# Recognition of a YdhG-like domain-containing protein by a helical minibinder

A tryptophan in a loop was the landmark of this site on a bacterial YdhG-like domain-containing protein. Its broad indole ring offered a 75-residue minibinder a surface for nonpolar packing, in a site otherwise rich in lysine and arginine.

Target sequence: MENEKIFGMYFAKVYPMLLAKAERKGRTKNEVNEVACWLTGYSSDDIQSFLHSDLTYGDFFRQAPGLNPDRKLIRGTICGVRVENIEDPLMQEIRYLDKLVDELAKGKNFGDVVEAVLQEKNSGKTSMWKCPKCGREFKKNGQSHFCGEKPKTIDEYILGQDKDKQEDLQQIRQILHRALPEAEERISWSMPTYWKKHNILHFAASKKHIGLYPGPEAVKHFAEELQGYKTEKGTIRIPYGKIDAALIEKIAKWCWQTGNHA

Starting binder: MFKSYEEVVKKVKELSKENGLNPYIILDILLDIEEDGDFEKFEDVEDGDQLVDILVDLKDVDEEDARKSLGVYPR

Co-folded model of the target and the binder:
Amino acid sequence: MENEKIFGMYFAKVYPMLLAKAERKGRTKNEVNEVACWLTGYSSDDIQSFLHSDLTYGDFFRQAPGLNPDRKLIRGTICGVRVENIEDPLMQEIRYLDKLVDELAKGKNFGDVVEAVLQEKNSGKTSMWKCPKCGREFKKNGQSHFCGEKPKTIDEYILGQDKDKQEDLQQIRQILHRALPEAEERISWSMPTYWKKHNILHFAASKKHIGLYPGPEAVKHFAEELQGYKTEKGTIRIPYGKIDAALIEKIAKWCWQTGNHA
Amino acid sequence: MFKSYEEVVKKVKELSKENGLNPYIILDILLDIEEDGDFEKFEDVEDGDQLVDILVDLKDVDEEDARKSLGVYPR
């Protein structure tokens, strides 16, 4: 179905559906109208007039007398898509309204919805940390985030980690490479992976531990030997500096031999 | 809305259980986010799509792997 179908629908058919969505959550028609007027520059009288007209939904946005430039600050997901990533300009205008009505339906009043949109513009009153490496901004100073390009190899993955973690990560890699000489090294799950026709094992760097992911059957089988580590159903948490090389090698070989894997 | 780490973990387990899946990698990633103090970004999350988006943004989780693990499909 092309975007053109929604553009050609009557405003008088579509807009009441937005009203009903908000009203089912205890919001009012006036609150939805306020959001629409804020977004488009129309008056409430204009909207009432359009409800008794043959105006198409696309033309409602095309003919808006003052699309609010602050609408471009609207972020987030609606209908499975992030509004800021929508390529078709007219579809994006439609989704801005959908997003704002969705926020009303979640319990925010008109003032809170608008304030949340404008919060980035007003951030001069609130200290923001900007990552000096990638330029992304966060409320928390030094906030952890993905910074840079995705690694394509285990070498790139390890080099992208904090320097004090790299020695232990290389040790895990060496143990796994020795245990699985016929497996291919690759990136899957955005993390180091040992693969042969399917994923056998993954590992990843976390803040306080290396996560080893051999899958649930391996963790169950080695439960007694893993008592020195924190585990979950398919996860082994190996604190930095606490690598048990013999155990990890044994687990990896078992995954290979039995076909039980991630 | 998810107000806490515990609520998000519960939601992840619920989503995956509905689809017969085991999200153990996602659960470990969530612990990492909690330990980093970044969990406040989940306060406004209302559905699985938004949960996936946050995991991708914060930890560069592969989106297809995350969706498959959680049973959260596009649209």

Every structure and effect on binding described here was computed, not measured.

In the starting model, binder residues I25, I26, V61, D65 and S69 gathered around the target's tryptophan, W189. The binder's second helix also lay against target Y213 and R237, while a binder loop reached target F146 and K150. Each variant was compared with the parent sequence, meaning the best design up to that point. All changes were made in the binder, and residues numbered above 75 belong to the target.

## 1. D60G/S69Y

With D60G/S69Y, recognition of the target was predicted to deteriorate sharply. In the parent sequence, loop residue D60 lay against target F146 and formed a salt bridge with K150, while S69 in helix 5 touched W189. The variant had no reliable bound arrangement. A bulky tyrosine may have crowded the tryptophan, but its effect could not be separated from that of the glycine.

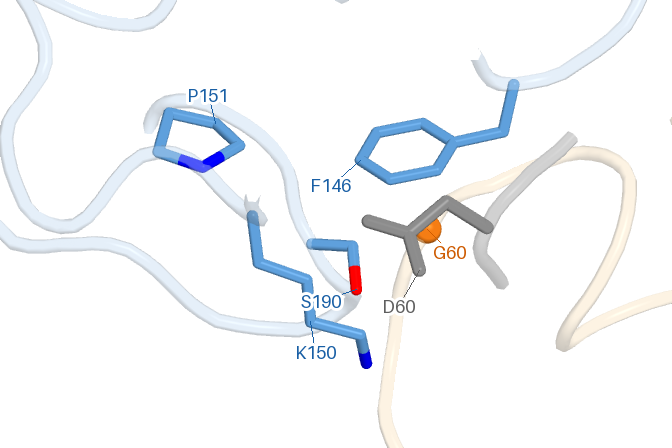
D60G laid onto the parent pose near target F146, K150 and S190, with the old side chain gray, the new residue orange and the target blue. In every panel, a dashed line is a polar contact in that particular model; the description keeps to bonds found in a majority of the models.

## 2. N22D/D44E

Introducing N22D/D44E greatly lowered the predicted affinity. Binder N22, in the loop before helix 2, had rested against target K233, whereas loop residue D44 had no lasting partner. An aspartate beside a lysine might look attractive, yet no convincing complex emerged, and the earlier contacts did not explain why.

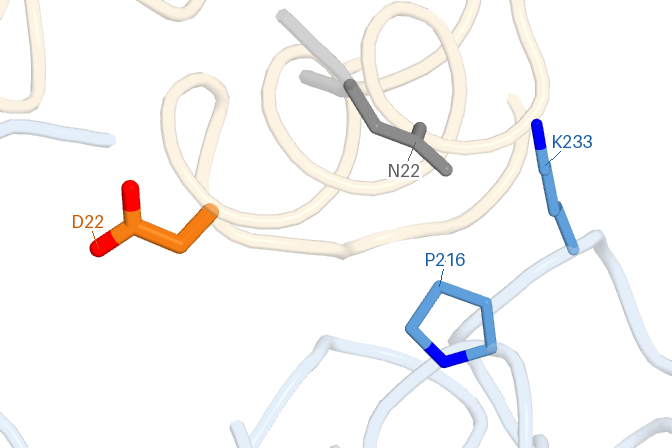
N22D laid onto the parent pose beside target P216 and K233.

## 3. E46Y/D60E/V61N

The binder with E46Y/D60E/V61N was predicted to fall far short of the parent sequence. All three positions lay in loops: E46 had only grazed target K106, D60 had paired with K150, and V61 had packed against W189. The variant could not be placed with confidence. Glutamate preserved the charge at position 60, so a polar amide beside the indole was a plausible culprit, though an unproven one.

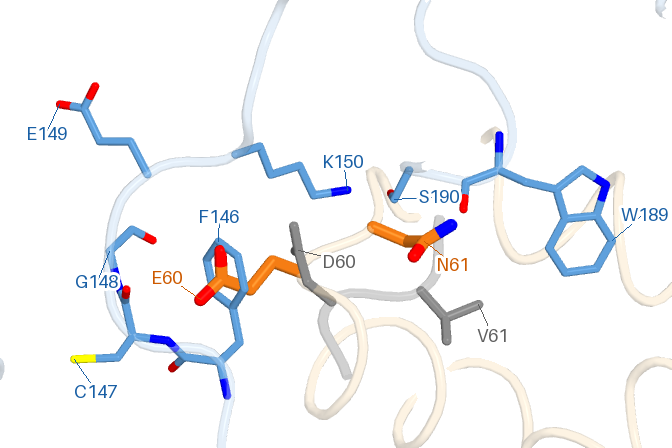
D60E and V61N laid onto the parent pose near target F146, K150, W189 and S190.

## 4. L21R/K41Y/D44E

Once L21R/K41Y/D44E was made, predicted recognition improved. In helix 3, binder K41 had hydrogen-bonded to target Q143, and the tyrosine packed against that glutamine instead. Loop positions 21 and 44 had no persistent contact before or after. Backbone hydrogen bonds from binder Y24 to T235 and from L58 to F146 were lost.

An aromatic ring may have suited this lysine-rich region better than another positive charge, although no change was tested alone. All three were carried forward in the new parent sequence.

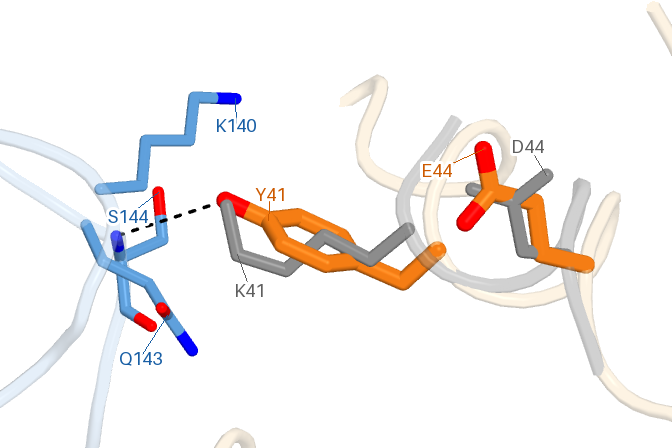
K41Y and D44E near target K140, Q143 and S144, with the old binder laid onto the new pose.

## 5. L31F/Y41F/S69V

Introducing L31F/Y41F/S69V cut the computed affinity severely. Binder L31 in helix 2 had leaned on target R237, Y41 on Q143 and S69 on W189. The changes added bulk at the first site and removed hydroxyl groups at the others. With no dependable model of the complex, the loss could not be traced to any one of them.

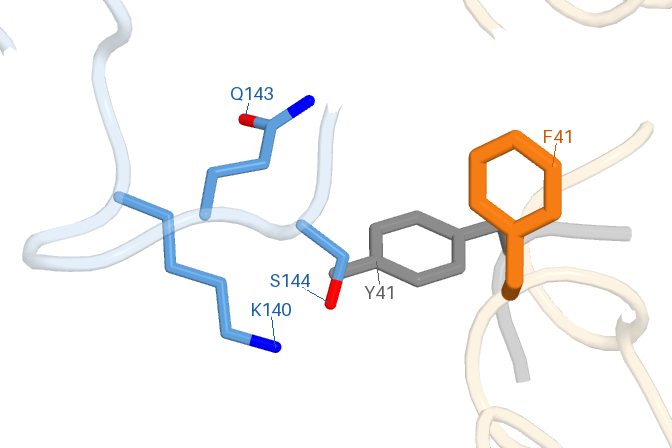
Y41F laid onto the parent pose near target K140, Q143 and S144.

## 6. Y24E/I25F/D60E

The binder with Y24E/I25F/D60E underperformed the parent sequence by a wide margin in the prediction. In helix 2, Y24 had covered target G215, P216, G234 and T235, and I25 had fitted among W189, M191 and Y213. Binder D60 had still paired with K150. No credible binding mode remained, perhaps because phenylalanine was too large for the space that isoleucine had filled, although either glutamate could have contributed.

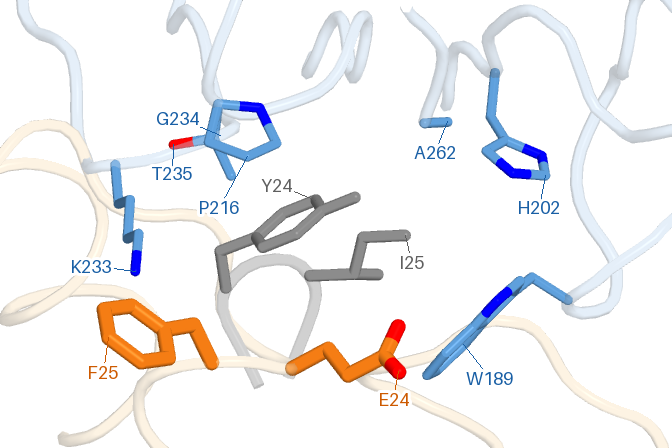
Y24E and I25F laid onto the parent pose near target W189, H202, P216 and G234.

## 7. I29L/D60G

With I29L/D60G, recognition was predicted to improve. Binder I29 in helix 2 had touched target W189, and leucine gave up that contact. Glycine at position 60 lost the packing against F146 and the salt bridge with K150, but kept the backbone hydrogen bond to S190. Elsewhere, binder L58 regained its backbone pairing with F146, D62 gained a backbone hydrogen bond to S190, and Y24 reached Y213.

Glycine's conformational freedom may have let the loop's main chain settle against the target, though I29L could share the credit. The result also cast suspicion on S69Y in variant 1, albeit in a different background. Both I29L and D60G entered the parent sequence.

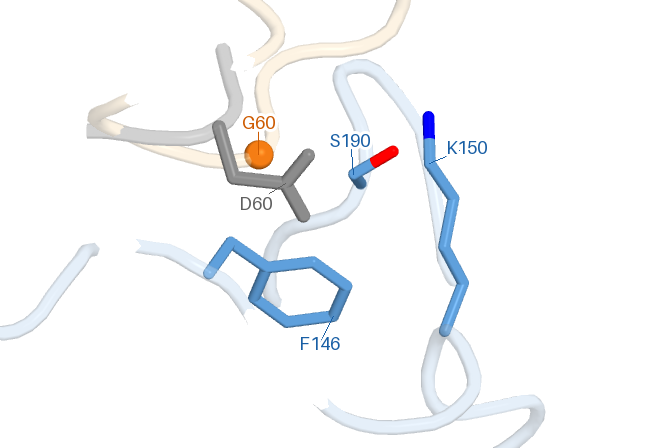
D60G beside target F146, K150 and S190.

## 8. N22I/D38F

Introducing N22I/D38F lowered the expected affinity steeply. Binder N22 had only brushed target P216 and K233, but D38 in helix 3 had formed a salt bridge with K140 and a hydrogen bond with Q143. A phenylalanine side chain could supply neither, which may explain why the variant found no well-defined position on the target. A cost from N22I remained possible.

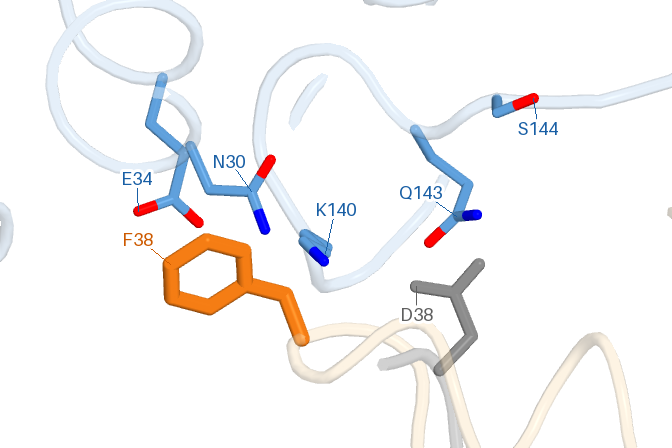
D38F laid onto the parent pose near target K140, Q143 and S144.

## 9. Y24D/I25V/E44D

The binder with Y24D/I25V/E44D was predicted to bind less well than the parent sequence. Aspartate at position 24 traded the tyrosine's broad packing for contact with target G234, including a hydrogen bond to its backbone. Binder V25 still touched W189 and Y213, and D32 gained a hydrogen bond to S206. E44 had by now formed a salt bridge with target K139, which the shorter aspartate lost. Thinner packing at position 25 or the missing ion pair could have caused the decline, but the three changes were not separated.

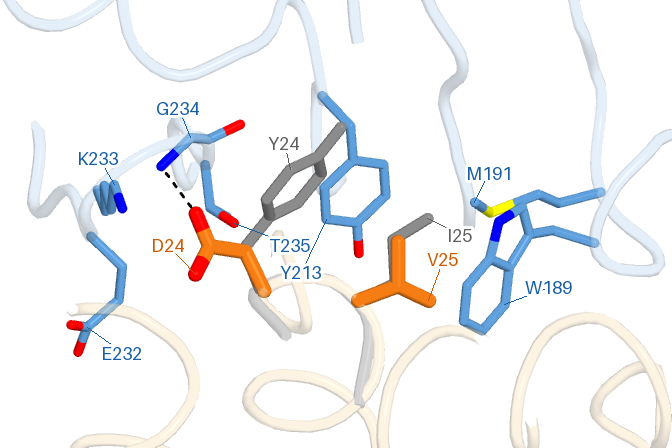
Y24D and I25V near target W189, Y213 and G234, with the old binder laid onto the new pose.

## 10. Y41F/G60D

When Y41F/G60D was made, modelled recognition deteriorated drastically. In the current parent sequence, Y41 lay against target F138 and Q143 and hydrogen-bonded to Q143 and the backbone of K139, while G60 bonded through its backbone to S190. The variant yielded no trustworthy complex. Removing the tyrosine hydroxyl and restricting the loop were both plausible causes, and both variants containing Y41F had fared very poorly.

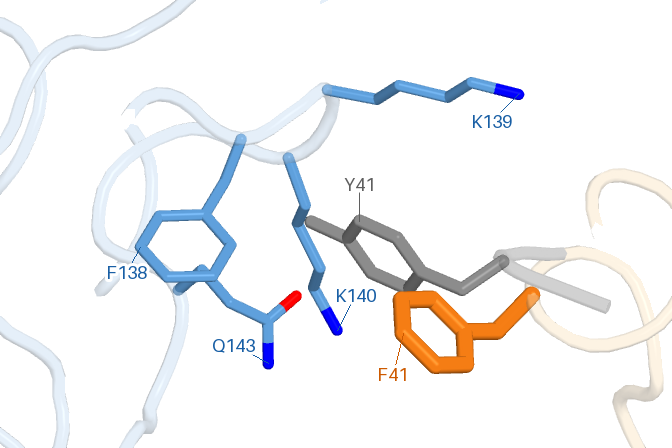
Y41F laid onto the parent pose among target F138, K139, K140 and Q143.

## 11. N22H/I25V

Introducing N22H/I25V greatly reduced the predicted affinity. Binder N22 had made only glancing contact with target P216 and K233, while I25 had packed against W189 and Y213. Valine had preserved those contacts in variant 9, yet here the binder's placement became uncertain. Every replacement of N22 had accompanied a large loss, suggesting that the asparagine might help shape the loop leading into helix 2.

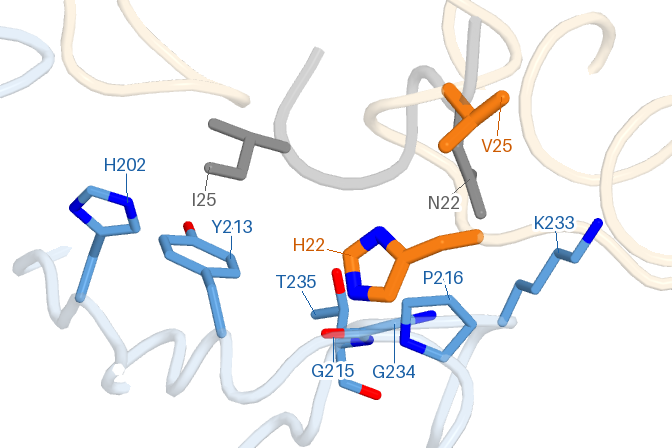
N22H and I25V laid onto the parent pose near target Y213, P216 and K233.

## 12. I25Q/G37D/D38T

The binder with I25Q/G37D/D38T trailed far behind the parent sequence in predicted binding. Glutamine put a polar group where I25 had met target W189 and Y213. Aspartate replaced a loop glycine that skimmed K140, and threonine removed the charge that had paired D38 with the same lysine. Any of these could have accounted for the lack of a reliable bound structure.

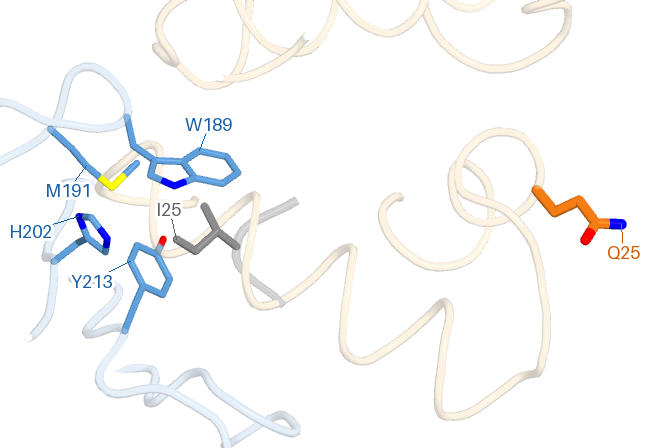
I25Q laid onto the parent pose among target W189, M191, H202 and Y213.

## 13. K13E/Y24D/I54V

With K13E/Y24D/I54V, computed recognition improved. Binder D24 gave up the tyrosine's contacts with target Y213, G215, P216 and T235, lying against K233 and G234 and hydrogen-bonding to the G234 backbone. Positions 13 in helix 1 and 54 in helix 4 had no stable target contact in either form. Along helix 2, D28 gained a backbone hydrogen bond to R237 and lost its bond to H209. Binder D32 left the K207 backbone for a hydrogen bond with S206 and a salt bridge with R237.

Since Y24D had also appeared in the unfavorable variant 9, the accompanying changes evidently mattered. Here I25 and E44 were intact, and the added negative charge may have suited the basic site. This variant became the parent sequence.

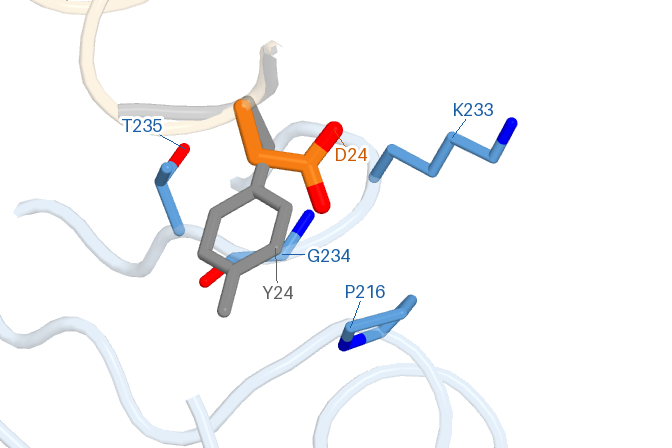
Y24D near target P216, K233, G234 and T235, with the old binder laid onto the new pose.

## 14. D32K/E35A/D49N

Introducing D32K/E35A/D49N lowered the modelled affinity sharply. In helix 2, D32 had paired with target R237, and E35 with both K230 and R237. Lysine hydrogen-bonded to S206 and Y213, but the salt bridges disappeared, and alanine found no partner. Position 49 in helix 4 remained without a lasting contact. The binder shifted, and D24 lost its bond to G234. New packing by I25 and L31 apparently could not make up for the lost charge complementarity.

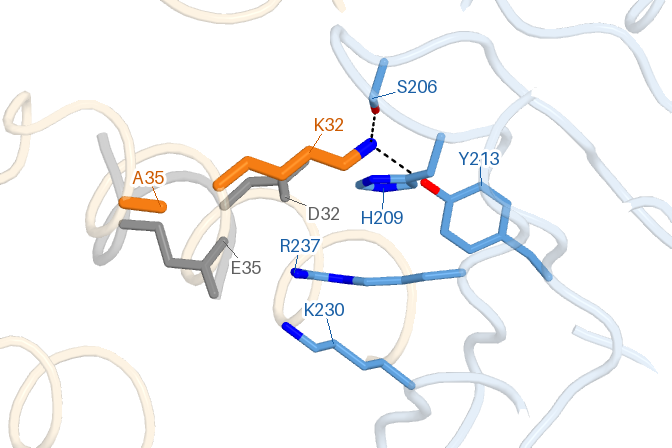
D32K and E35A near target S206, Y213, K230 and R237.

## 15. D24T/D47N/R75A

The binder with D24T/D47N/R75A was predicted to underperform the parent sequence. Threonine still touched target G234 but lacked the aspartate's hydrogen bond and its contact with K233. Loop residue 47 lost a faint contact with K106, and terminal position 75 never steadily engaged the target. The clearest loss was at position 24, suggesting that a carboxylate served better there than a hydroxyl, although the other changes could have contributed.

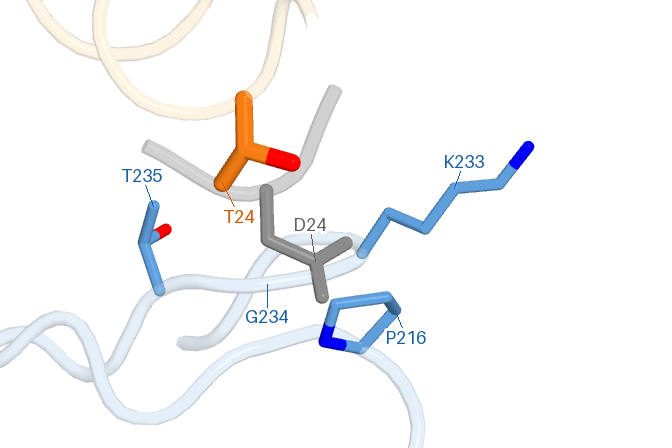
D24T beside target P216, K233, G234 and T235.

## 16. D28F/E44H/D65G

Once D28F/E44H/D65G was made, recognition was expected to deteriorate severely. Binder D28 in helix 2 had hydrogen-bonded to target Y213 and formed a salt bridge with R237, whereas phenylalanine merely packed against Y213 and G234. In helix 5, D65 had rested on W189 and bonded to its backbone, but glycine scarcely reached it. Histidine at position 44 lost what had become a marginal contact with K139.

The binder moved, drawing D24 away from K233 and G234 while D38, E40 and Y41 gained contacts around K140 and S144. The loss of polar anchors at positions 28 and 65 probably outweighed those gains.

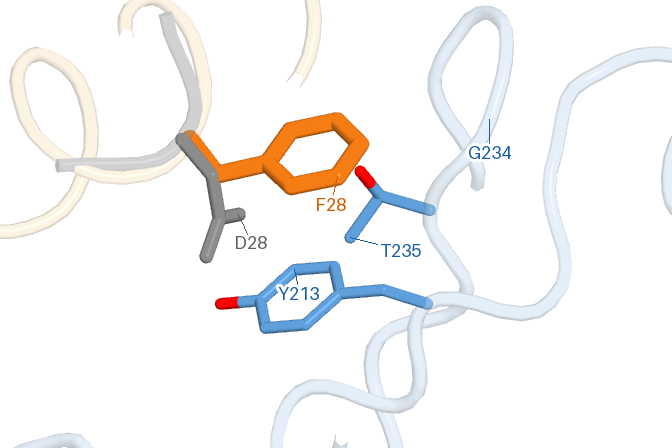
D28F near target Y213, G234 and T235, with the old binder laid onto the new pose.

## The final design and the target's preferences

Variant 13 was the best design overall, carrying K13E/L21R/Y24D/I29L/K41Y/D44E/I54V/D60G. Its predicted binding was far better than that of the starting design, and its interface was modelled with confidence.

Final binder: MFKSYEEVVKKVEELSKENGRNPDIILDLLLDIEEDGDFEYFEEVEDGDQLVDVLVDLKGVDEEDARKSLGVYPR

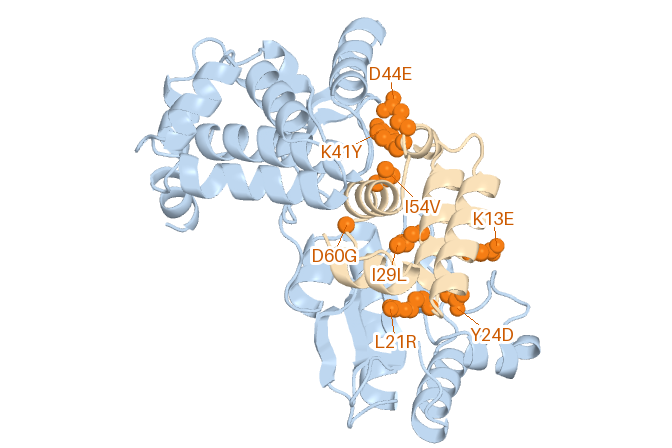
The final complex, with the target pale blue, the binder pale orange and the side chains that differ from the start shown as orange spheres.

The predictions favored a compact nonpolar patch against target W189, flanked by acidic side chains. Because changes always came in groups, the preference at each position remained an inference.

Binder I25, I26 and V61 supplied aliphatic packing against the tryptophan, supported by D62, D65 and a small serine at position 69. Helix 2 did best with carboxylates at positions 24, 28, 32 and 35, facing the region around target K230, K233 and R237. In helix 3, an aspartate at 38 and a tyrosine at 41, with both ring and hydroxyl, suited target K140 and Q143. Glycine at 60 accompanied favorable backbone hydrogen bonding to F146 and S190.

The predictions argued against replacing binder N22, altering the size or polarity of I25, placing a polar residue at 61 or enlarging the side chain at 69. They also disfavored removing the hydroxyl of Y41 and exchanging the acids at 28, 32, 35, 38 and 65 for neutral or basic residues.